# Fitting a nanobody to a DUF1851 protein

How do you hold on to a surface where oily side chains lie among exposed backbone and charged groups? Covering a nonpolar patch releases water and generally favors binding, but any polar group buried along with it needs a new hydrogen-bond partner. That was the problem posed by a site of loops and helices on our target, a DUF1851 domain-containing protein from Avibacterium.

The target sequence, possibly one domain of the protein: MNYTKKLLEISKPISNKPDISLNIPQKIKMLFNEFNSYQSFEGALRICCWKEIGFRNILGWDDFMRRNIDKDTFFFADNIIGDGFCLKNDLFFKYDFETGNFEFMGEDLEQFAKTLLLDYNYFTAYSLAKEWQIKNGVITSKEILLPKIPFILGGEYKHENLVKKTMKYGLEKKIEIKKTLENIPDGEKIIFEN

The starting nanobody: QLQLVESGGGLVQAGGSLRLSCTASGFTPVAGWFRQGPGKEREFVASILWDGSFTYYADSVKGRFTISRDNAKNTLYLQMNSLKSEDTAVYYCAAARRPSEFSGRRFAYWGKGTRVTVSS

Predicted starting complex, target first:
Amino acid sequence: MNYTKKLLEISKPISNKPDISLNIPQKIKMLFNEFNSYQSFEGALRICCWKEIGFRNILGWDDFMRRNIDKDTFFFADNIIGDGFCLKNDLFFKYDFETGNFEFMGEDLEQFAKTLLLDYNYFTAYSLAKEWQIKNGVITSKEILLPKIPFILGGEYKHENLVKKTMKYGLEKKIEIKKTLENIPDGEKIIFEN
Amino acid sequence: QLQLVESGGGLVQAGGSLRLSCTASGFTPVAGWFRQGPGKEREFVASILWDGSFTYYADSVKGRFTISRDNAKNTLYLQMNSLKSEDTAVYYCAAARRPSEFSGRRFAYWGKGTRVTVSS
């Protein structure tokens, strides 16, 4: 299918090929045949095996995900504002670390690539990322743009509401908010509208 | 349906203080204040999580305004000190009952607003 090829064609490798011993899910293995990390959309989308740089336990990523995300969830990409792209139960999703929400993107890699490319500004935050980086400088794939006022707390989708942070710090902050919302006592929970 | 009712607005001299209240008909995990000045778009003022662990303020009000809540009364407060003529606006209480209600990155429930006029 052409969408997966198109995604790779517009992507630029970030680093040299790392240790090939990485255990990568079969459905996404072709993304990493040549290089283990890529960026596209001027850095707004980053495709990488999270173990690509030998950081398996250096940043505590596996333990962090185990404590905060379902164990059968495998992240292989993220966007510049800290959303993740993952396999869960053999299906493809965008994950919002602030809300804990999984948004379905496809059953296989070709469907994932099609979904992403047909609505790339939404999935990568391209326009927002471009505006921020023009005014403030390019960020690395190890960094994200974190909202000063969290989006779930009324923060606006504007470059003025964004600050550069390390990925670890930024994702930890998003998850702190998610956990607080998940810890509402059972007697205080309300019925949400459809 | 969640209902939100603001109160406490009025006329105040510059440098003065007002305390706004918002009573909700039910529990509000995420709640905040917005305002709309004459001829301006609605803008964020402050927000707070249900347990008070996170509070956020627009730069224009930081240090002058304090958001708080009383969950036993389902009431959200905005203490406004050192008021300026630029703070003249209709103040709206807003809430979401769960993270997924942030479709479009906006709160799902809004009050009718309470007017604050700051005279110089």

The structures and effects on binding you will see were all predicted by computer, and none was measured in a laboratory. In each trial, one edit was made to the binder and compared with the parent, meaning the best design up to that point. Residues are numbered sequentially along each chain, without an antibody scheme, and CDR1, CDR2 and CDR3 are the nanobody's three variable loops.

## Around CDR2 and CDR3

Trial 1 was Y56N, just past CDR2, where the binder's tyrosine lay against target I149, P150 and L153. The predicted consequence was weaker binding, and the parent stayed. The variant could not be placed reliably on the target. Asparagine is short and polar, so it probably could not cover those three nonpolar residues as the ring had.

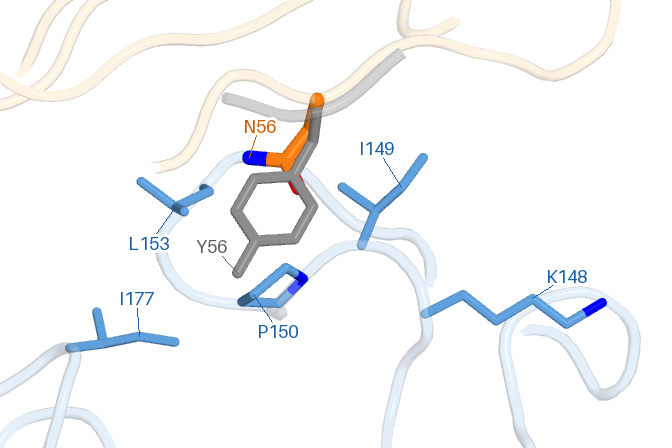
Y56N near target I149, P150 and L153, with the old side chain in gray, the new one in orange and target residues in blue. Each close-up shows one of several predicted models, with close polar atoms joined by dashes; only those that persist from model to model count as bonds in the text.

Trial 2, Y56R, replaced the same ring over target I149, P150 and L153 with arginine. If this edit were made, binding would probably be compromised, so it was set aside. Again no dependable binding arrangement emerged. Arginine had the length that asparagine lacked, which suggested that reach alone was not enough and that a charged tip suited this patch poorly.

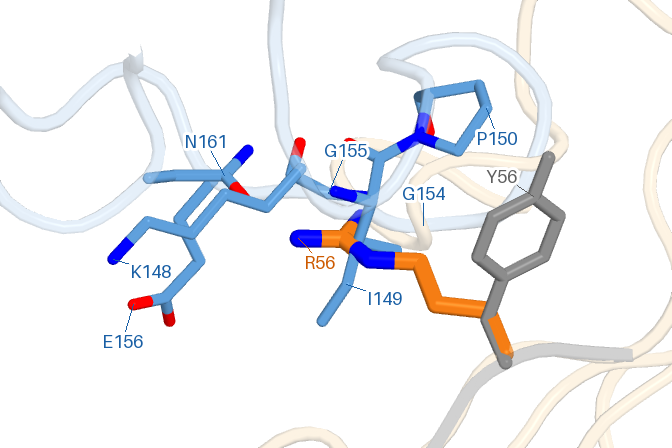
Y56R laid onto the parent's pose, with nearby target residues including K148, I149, P150 and E156.

Trial 3 moved to CDR3 with R105K. The arginine had rested on target Y157 and hydrogen-bonded to it, while sitting near the like charge of target K94. The variant was expected to bind about as well as the parent, which was retained. Lysine made no lasting contact with the target, so in this pose the bond to target Y157 seemed to be worth little.

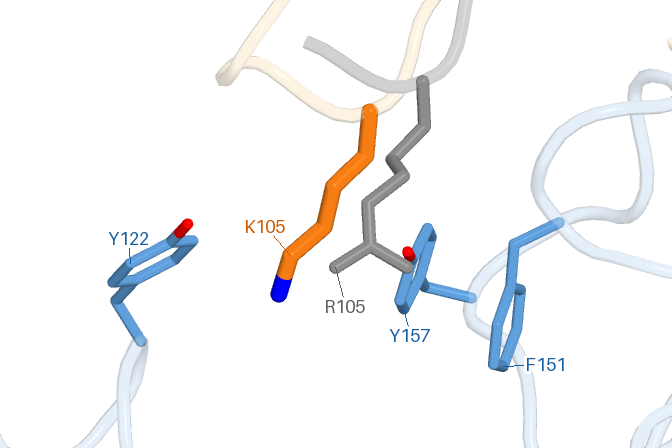
R105K beside target Y122, F151 and Y157.

Trial 4 was W50L, in CDR2. The tryptophan had covered target N183, I184 and P185 and hydrogen-bonded to the backbone of target T180. Computed binding worsened, and the edit was dropped. The variant's position on the target was uncertain. Leucine is nonpolar too, but it has neither the broad face nor the NH of an indole, and either loss could have mattered.

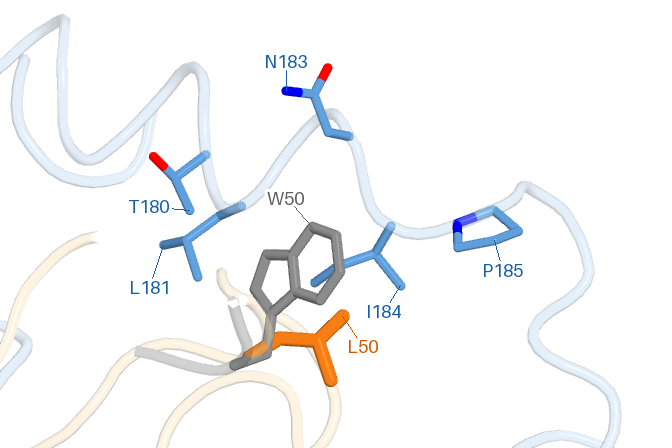
W50L with target T180, L181, N183, I184 and P185.

## CDR1 and the other variable loops

Trial 5 made P29L in CDR1, where the proline had touched target I184. Were this edit made, binding would probably improve, and the variant became the parent. The leucine settled against target L181 and the binder shifted its pose. Binder F27 let go of target I184, and binder W50 lost its hydrogen bond to the backbone of target T180. A longer nonpolar side chain, or a backbone freed from proline's ring, may have allowed a fit that outweighed those losses.

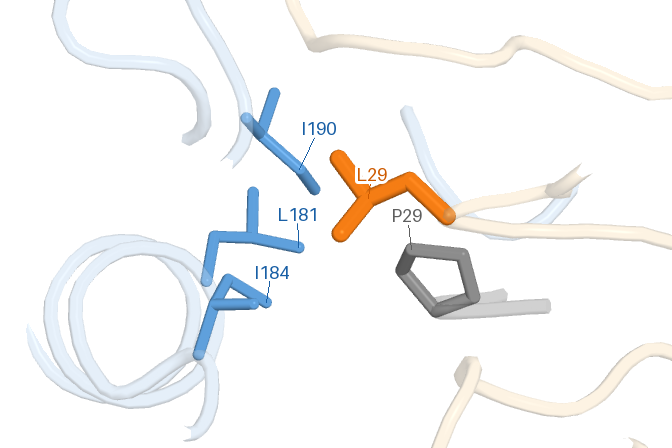
P29L near target L181, I184 and I190.

Trial 6 was Y56W, at a tyrosine that now leaned on target I149 alone. The variant was predicted to be far less able to bind and was discarded. It had no trustworthy placement, but the larger ring may have been too bulky. With asparagine, arginine and tryptophan all falling short, this position seemed to need something close to tyrosine in both size and chemistry.

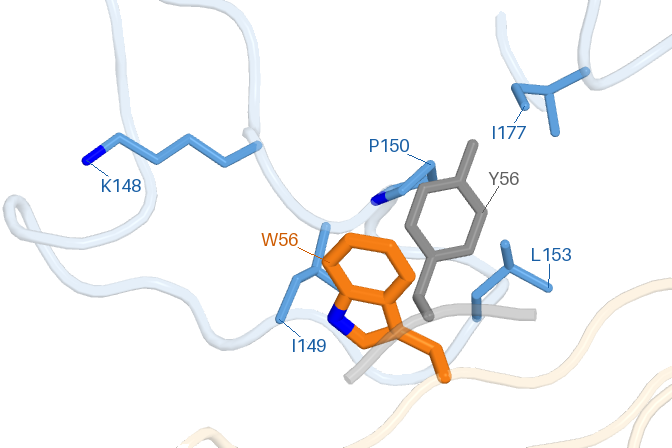
Y56W with target K148, I149, P150, L153 and I177.

Trial 7, L49F, changed a CDR2 leucine that only grazed target L153 and L181. The modelled effect was a large loss of binding, so the leucine stayed. No convincing complex formed. Light contact need not mean spare room, and a rigid phenyl ring here may have pushed the two surfaces apart.

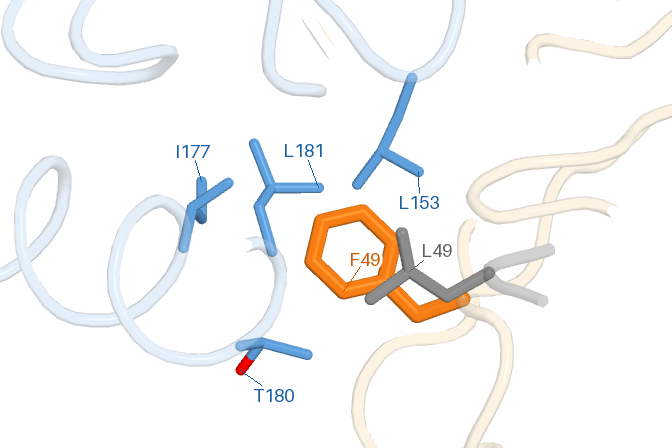
L49F among target L153, I177, T180 and L181.

Trial 8 was R105L. In the shifted pose, this arginine lay against target Y122 and Y157 and hydrogen-bonded to the backbone of the former. With leucine in its place, binding would probably be badly compromised, and the edit was rejected. The variant found no clear seat on the target. Unlike the lysine tolerated in the earlier pose, leucine has no charge or side-chain hydrogen-bond donor, which might explain the difference.

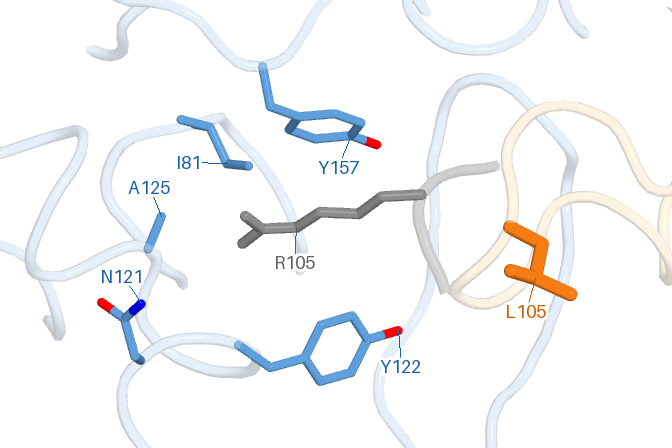
R105L laid onto the parent's pose, with target I81, N121, Y122, A125 and Y157.

Trial 9 returned to CDR1 with F27W, at a phenylalanine that had no persistent target contact in this parent. The variant was predicted to be about as able to bind, and phenylalanine was kept. Tryptophan reached target I184 and E188, while binder W50 picked up target N183 and binder F54 picked up target E176. These added contacts brought no evident benefit, and the structure did not make clear why.

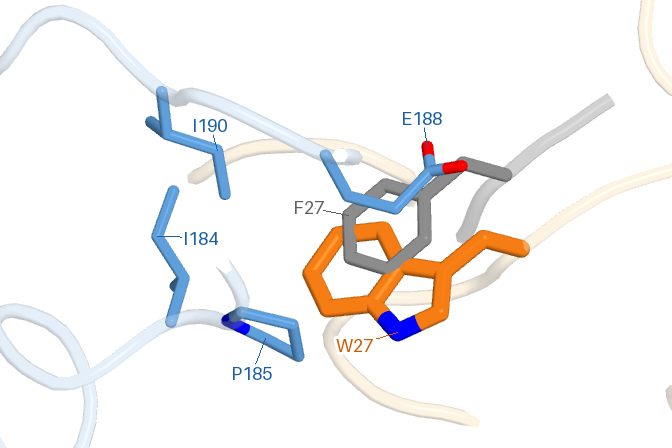
F27W beside target I184, P185, E188 and I190.

## The middle of CDR3

Trial 10 was S100G, at a serine that just brushed target N101. Predicted binding fell sharply, and the parent stood. The resulting pose was too uncertain to interpret, and so faint a contact hardly explained so large a loss. One possibility was that glycine, with its unusually free backbone, loosened the shape of CDR3.

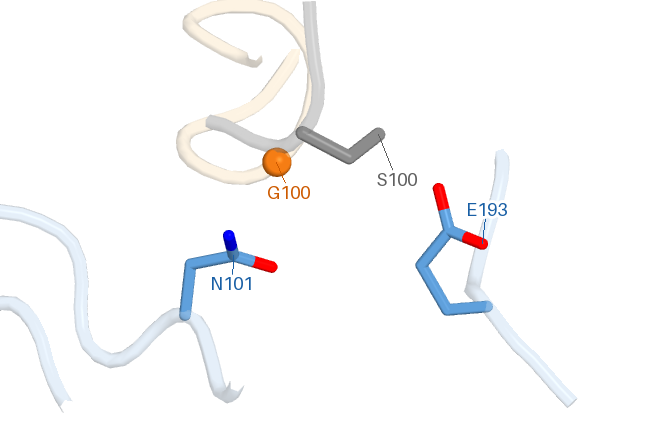
S100G with target N101 and E193.

Trial 11 changed its neighbor with P99Q. The binder's proline had nestled against target T99 and L181. If glutamine took its place, binding would probably suffer, so proline remained. No reliable pose was found. The edit exchanged a compact, backbone-restraining ring for a flexible polar chain, and it may have cost both packing and loop shape.

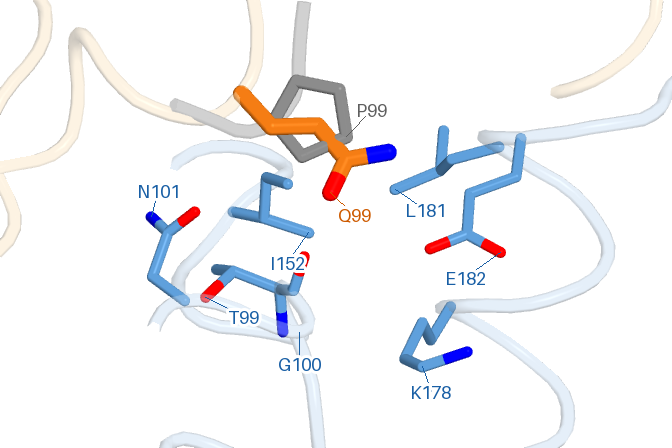
P99Q among target residues including T99, N101, I152 and L181.

## The target loop around L153

Trial 12 was S47W, on the strand leading into CDR2. The serine had made a hydrogen bond to the backbone of target L153. This variant was expected to be much less able to bind and was not kept. It could not be positioned with any certainty. The largest side chain had replaced one of the smallest, so crowding and loss of the hydrogen bond were both plausible causes.

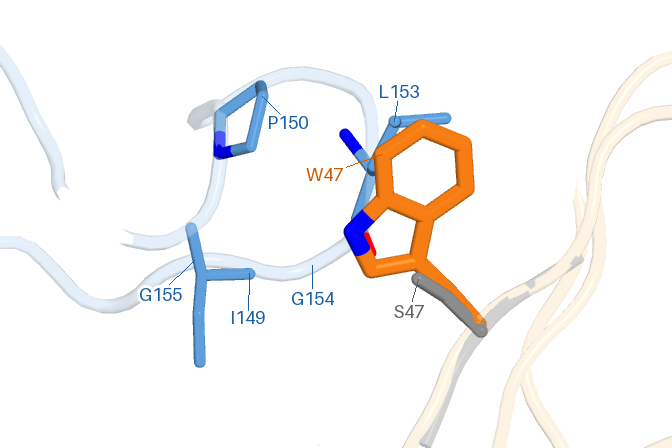
S47W laid onto the parent's pose, with target I149, P150, L153, G154 and G155.

Trial 13, S47I, put isoleucine where the same serine bonded to the backbone of target L153. The computed consequence was again a steep drop in binding, and serine stayed. This variant also lacked a credible pose. Isoleucine is smaller than tryptophan, but both are bulkier than serine and lack its hydroxyl. Together they suggested a need for a small polar group against the target's backbone.

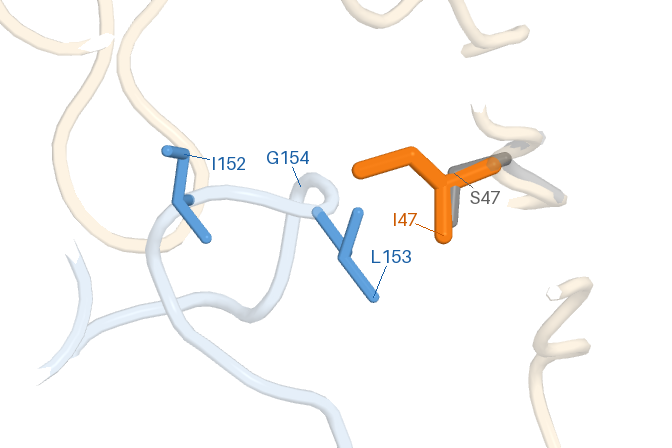
S47I laid onto the parent's pose, beside target I152, L153 and G154.

Trial 14 made V30N in CDR1, where valine had pressed against target L153. Were this edit made, binding would probably be severely weakened, so it went no further. The complex was poorly defined. Since the two residues are similar in size, polarity was the likelier culprit: an amide buried against leucine gives up its bonds to water and gets little back.

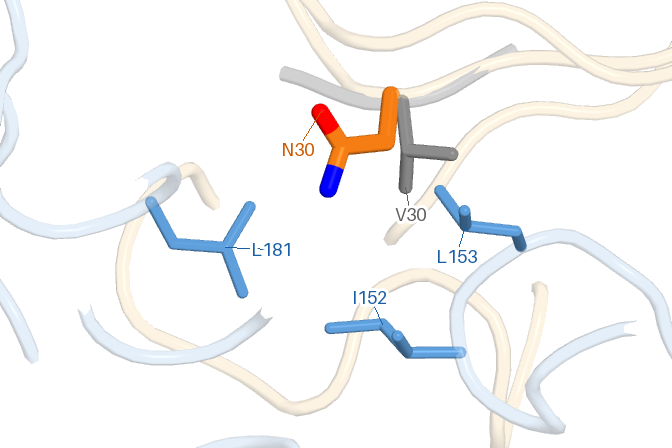
V30N laid onto the parent's pose, with target I152, L153 and L181.

Trial 15 was F107L, late in CDR3, where the ring made only glancing contact with target I152. The variant was predicted to be less able to bind, and the parent was unchanged. Leucine kept that glancing contact, but binder R105 now came close to the like charge of target K94. The ring may have supported a loop shape that held those charges apart.

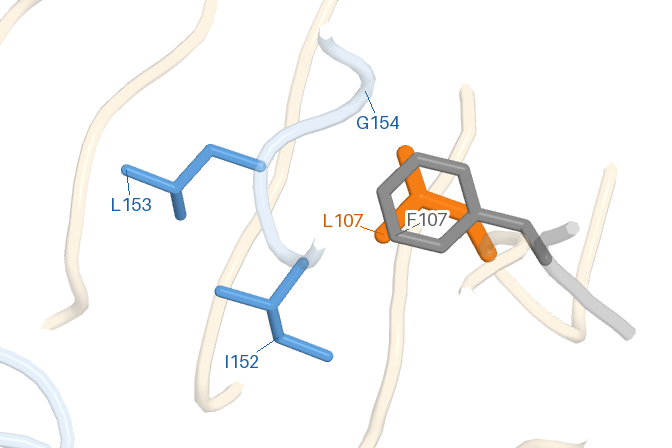
F107L near target I152, L153 and G154.

## The edges of CDR2 and CDR3

Trial 16, F54L, changed a CDR2 phenylalanine that had no consistent contact with the target. Modelled binding improved, and the edit joined P29L in the parent. Leucine lightly touched target L153, I177 and T180, and binder F44 gained a backbone hydrogen bond to target E156. The smaller, more adaptable side chain may have let this face of the nanobody settle closer.

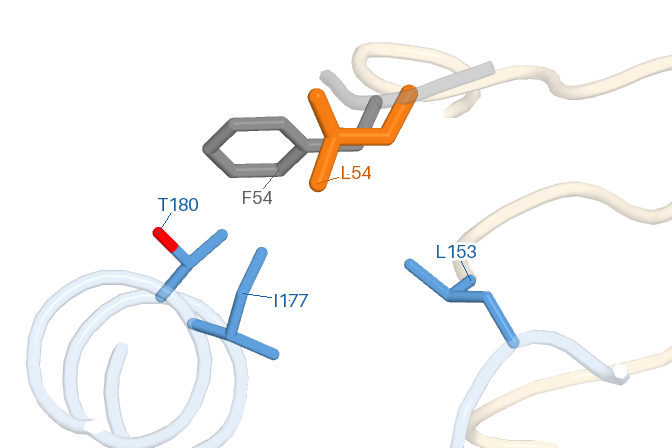
F54L with target L153, I177 and T180.

Trial 17 was T55I, next door, at a threonine that did not steadily touch the target. If this edit were made, binding would probably be strengthened, and it too was carried forward. Isoleucine made no lasting contact either, but binder L54 now rested more fully on target L153. The benefit therefore looked indirect, perhaps because isoleucine steadied the strand and positioned its neighbor.

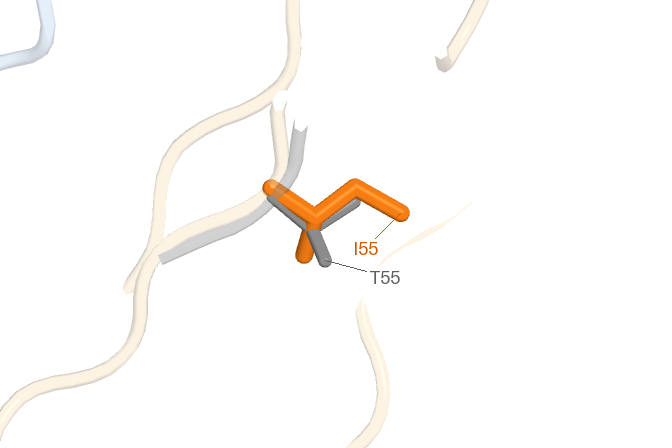
T55I on the binder, with no target residue close enough to be drawn.

Trial 18 was R105I. The arginine still lay on target Y122 and Y157, with its hydrogen bond to the backbone of target Y122. The variant was expected to be far less able to bind, so arginine remained. Isoleucine held no target contact. Binder F107 gained packing against target L153, but binder V30 lost it with target I152 and binder S47 with target L153, while binder F102 lost a backbone hydrogen bond to target N101. Taken with the leucine and lysine variants, this suggested that a long, positively charged side chain here helped the wider interface stay aligned.

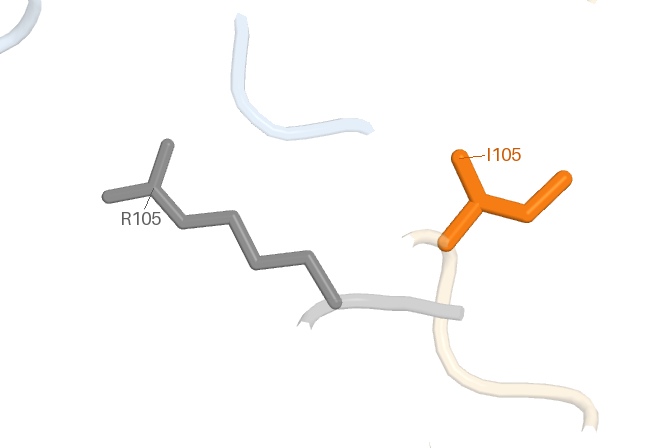
R105I with the parent laid onto the new pose and no target residue near enough to be drawn.

## The interface as a whole

The best design in the series was P29L/F54L/T55I. It was predicted to bind far better than the starting nanobody, and its interface was modelled with confidence.

Its sequence: QLQLVESGGGLVQAGGSLRLSCTASGFTLVAGWFRQGPGKEREFVASILWDGSLIYYADSVKGRFTISRDNAKNTLYLQMNSLKSEDTAVYYCAAARRPSEFSGRRFAYWGKGTRVTVSS

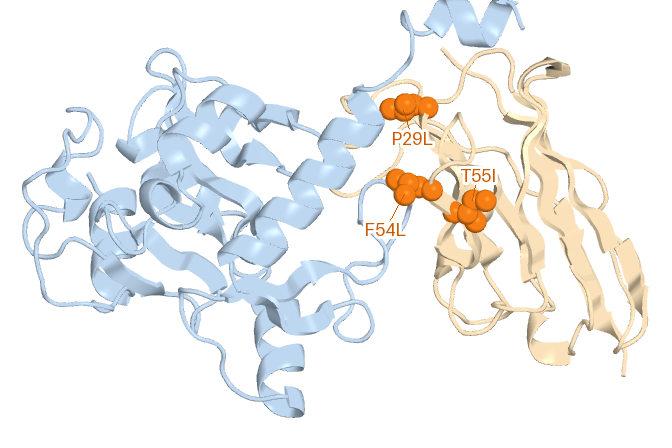
The whole final complex, with the target in pale blue, the binder in pale orange and the P29L/F54L/T55I side chains as orange spheres.

So what did this target want from a binder? The predictions favored nonpolar side chains of well-matched size over its loop from I149 to G154 and its stretch from T180 to P185. Binder V30, L54 and Y56 converged on target L153, with binder F44, F102 and F107 covering neighboring parts of that loop. Binder L29 and W50 shared target I184. Isoleucine was preferred to threonine at binder position 55, although it had no steady target contact.

The predictions also favored polar links among these contacts. Binder S47 offered a small hydroxyl to the backbone of target L153, and binder P99, S100 and F102 made backbone hydrogen bonds with target N101. Binder position 105 suited a long, positive side chain, though lysine was tried only in the starting pose.

The changes to avoid in the binder, by these predictions, were extra bulk at 47, 49 or 56, strongly polar replacements at 30 or 56, and leucine in place of the rings at 50 or 107. Aliphatic residues at 105 were also disfavored, as were the more flexible residues tried at 99 and 100.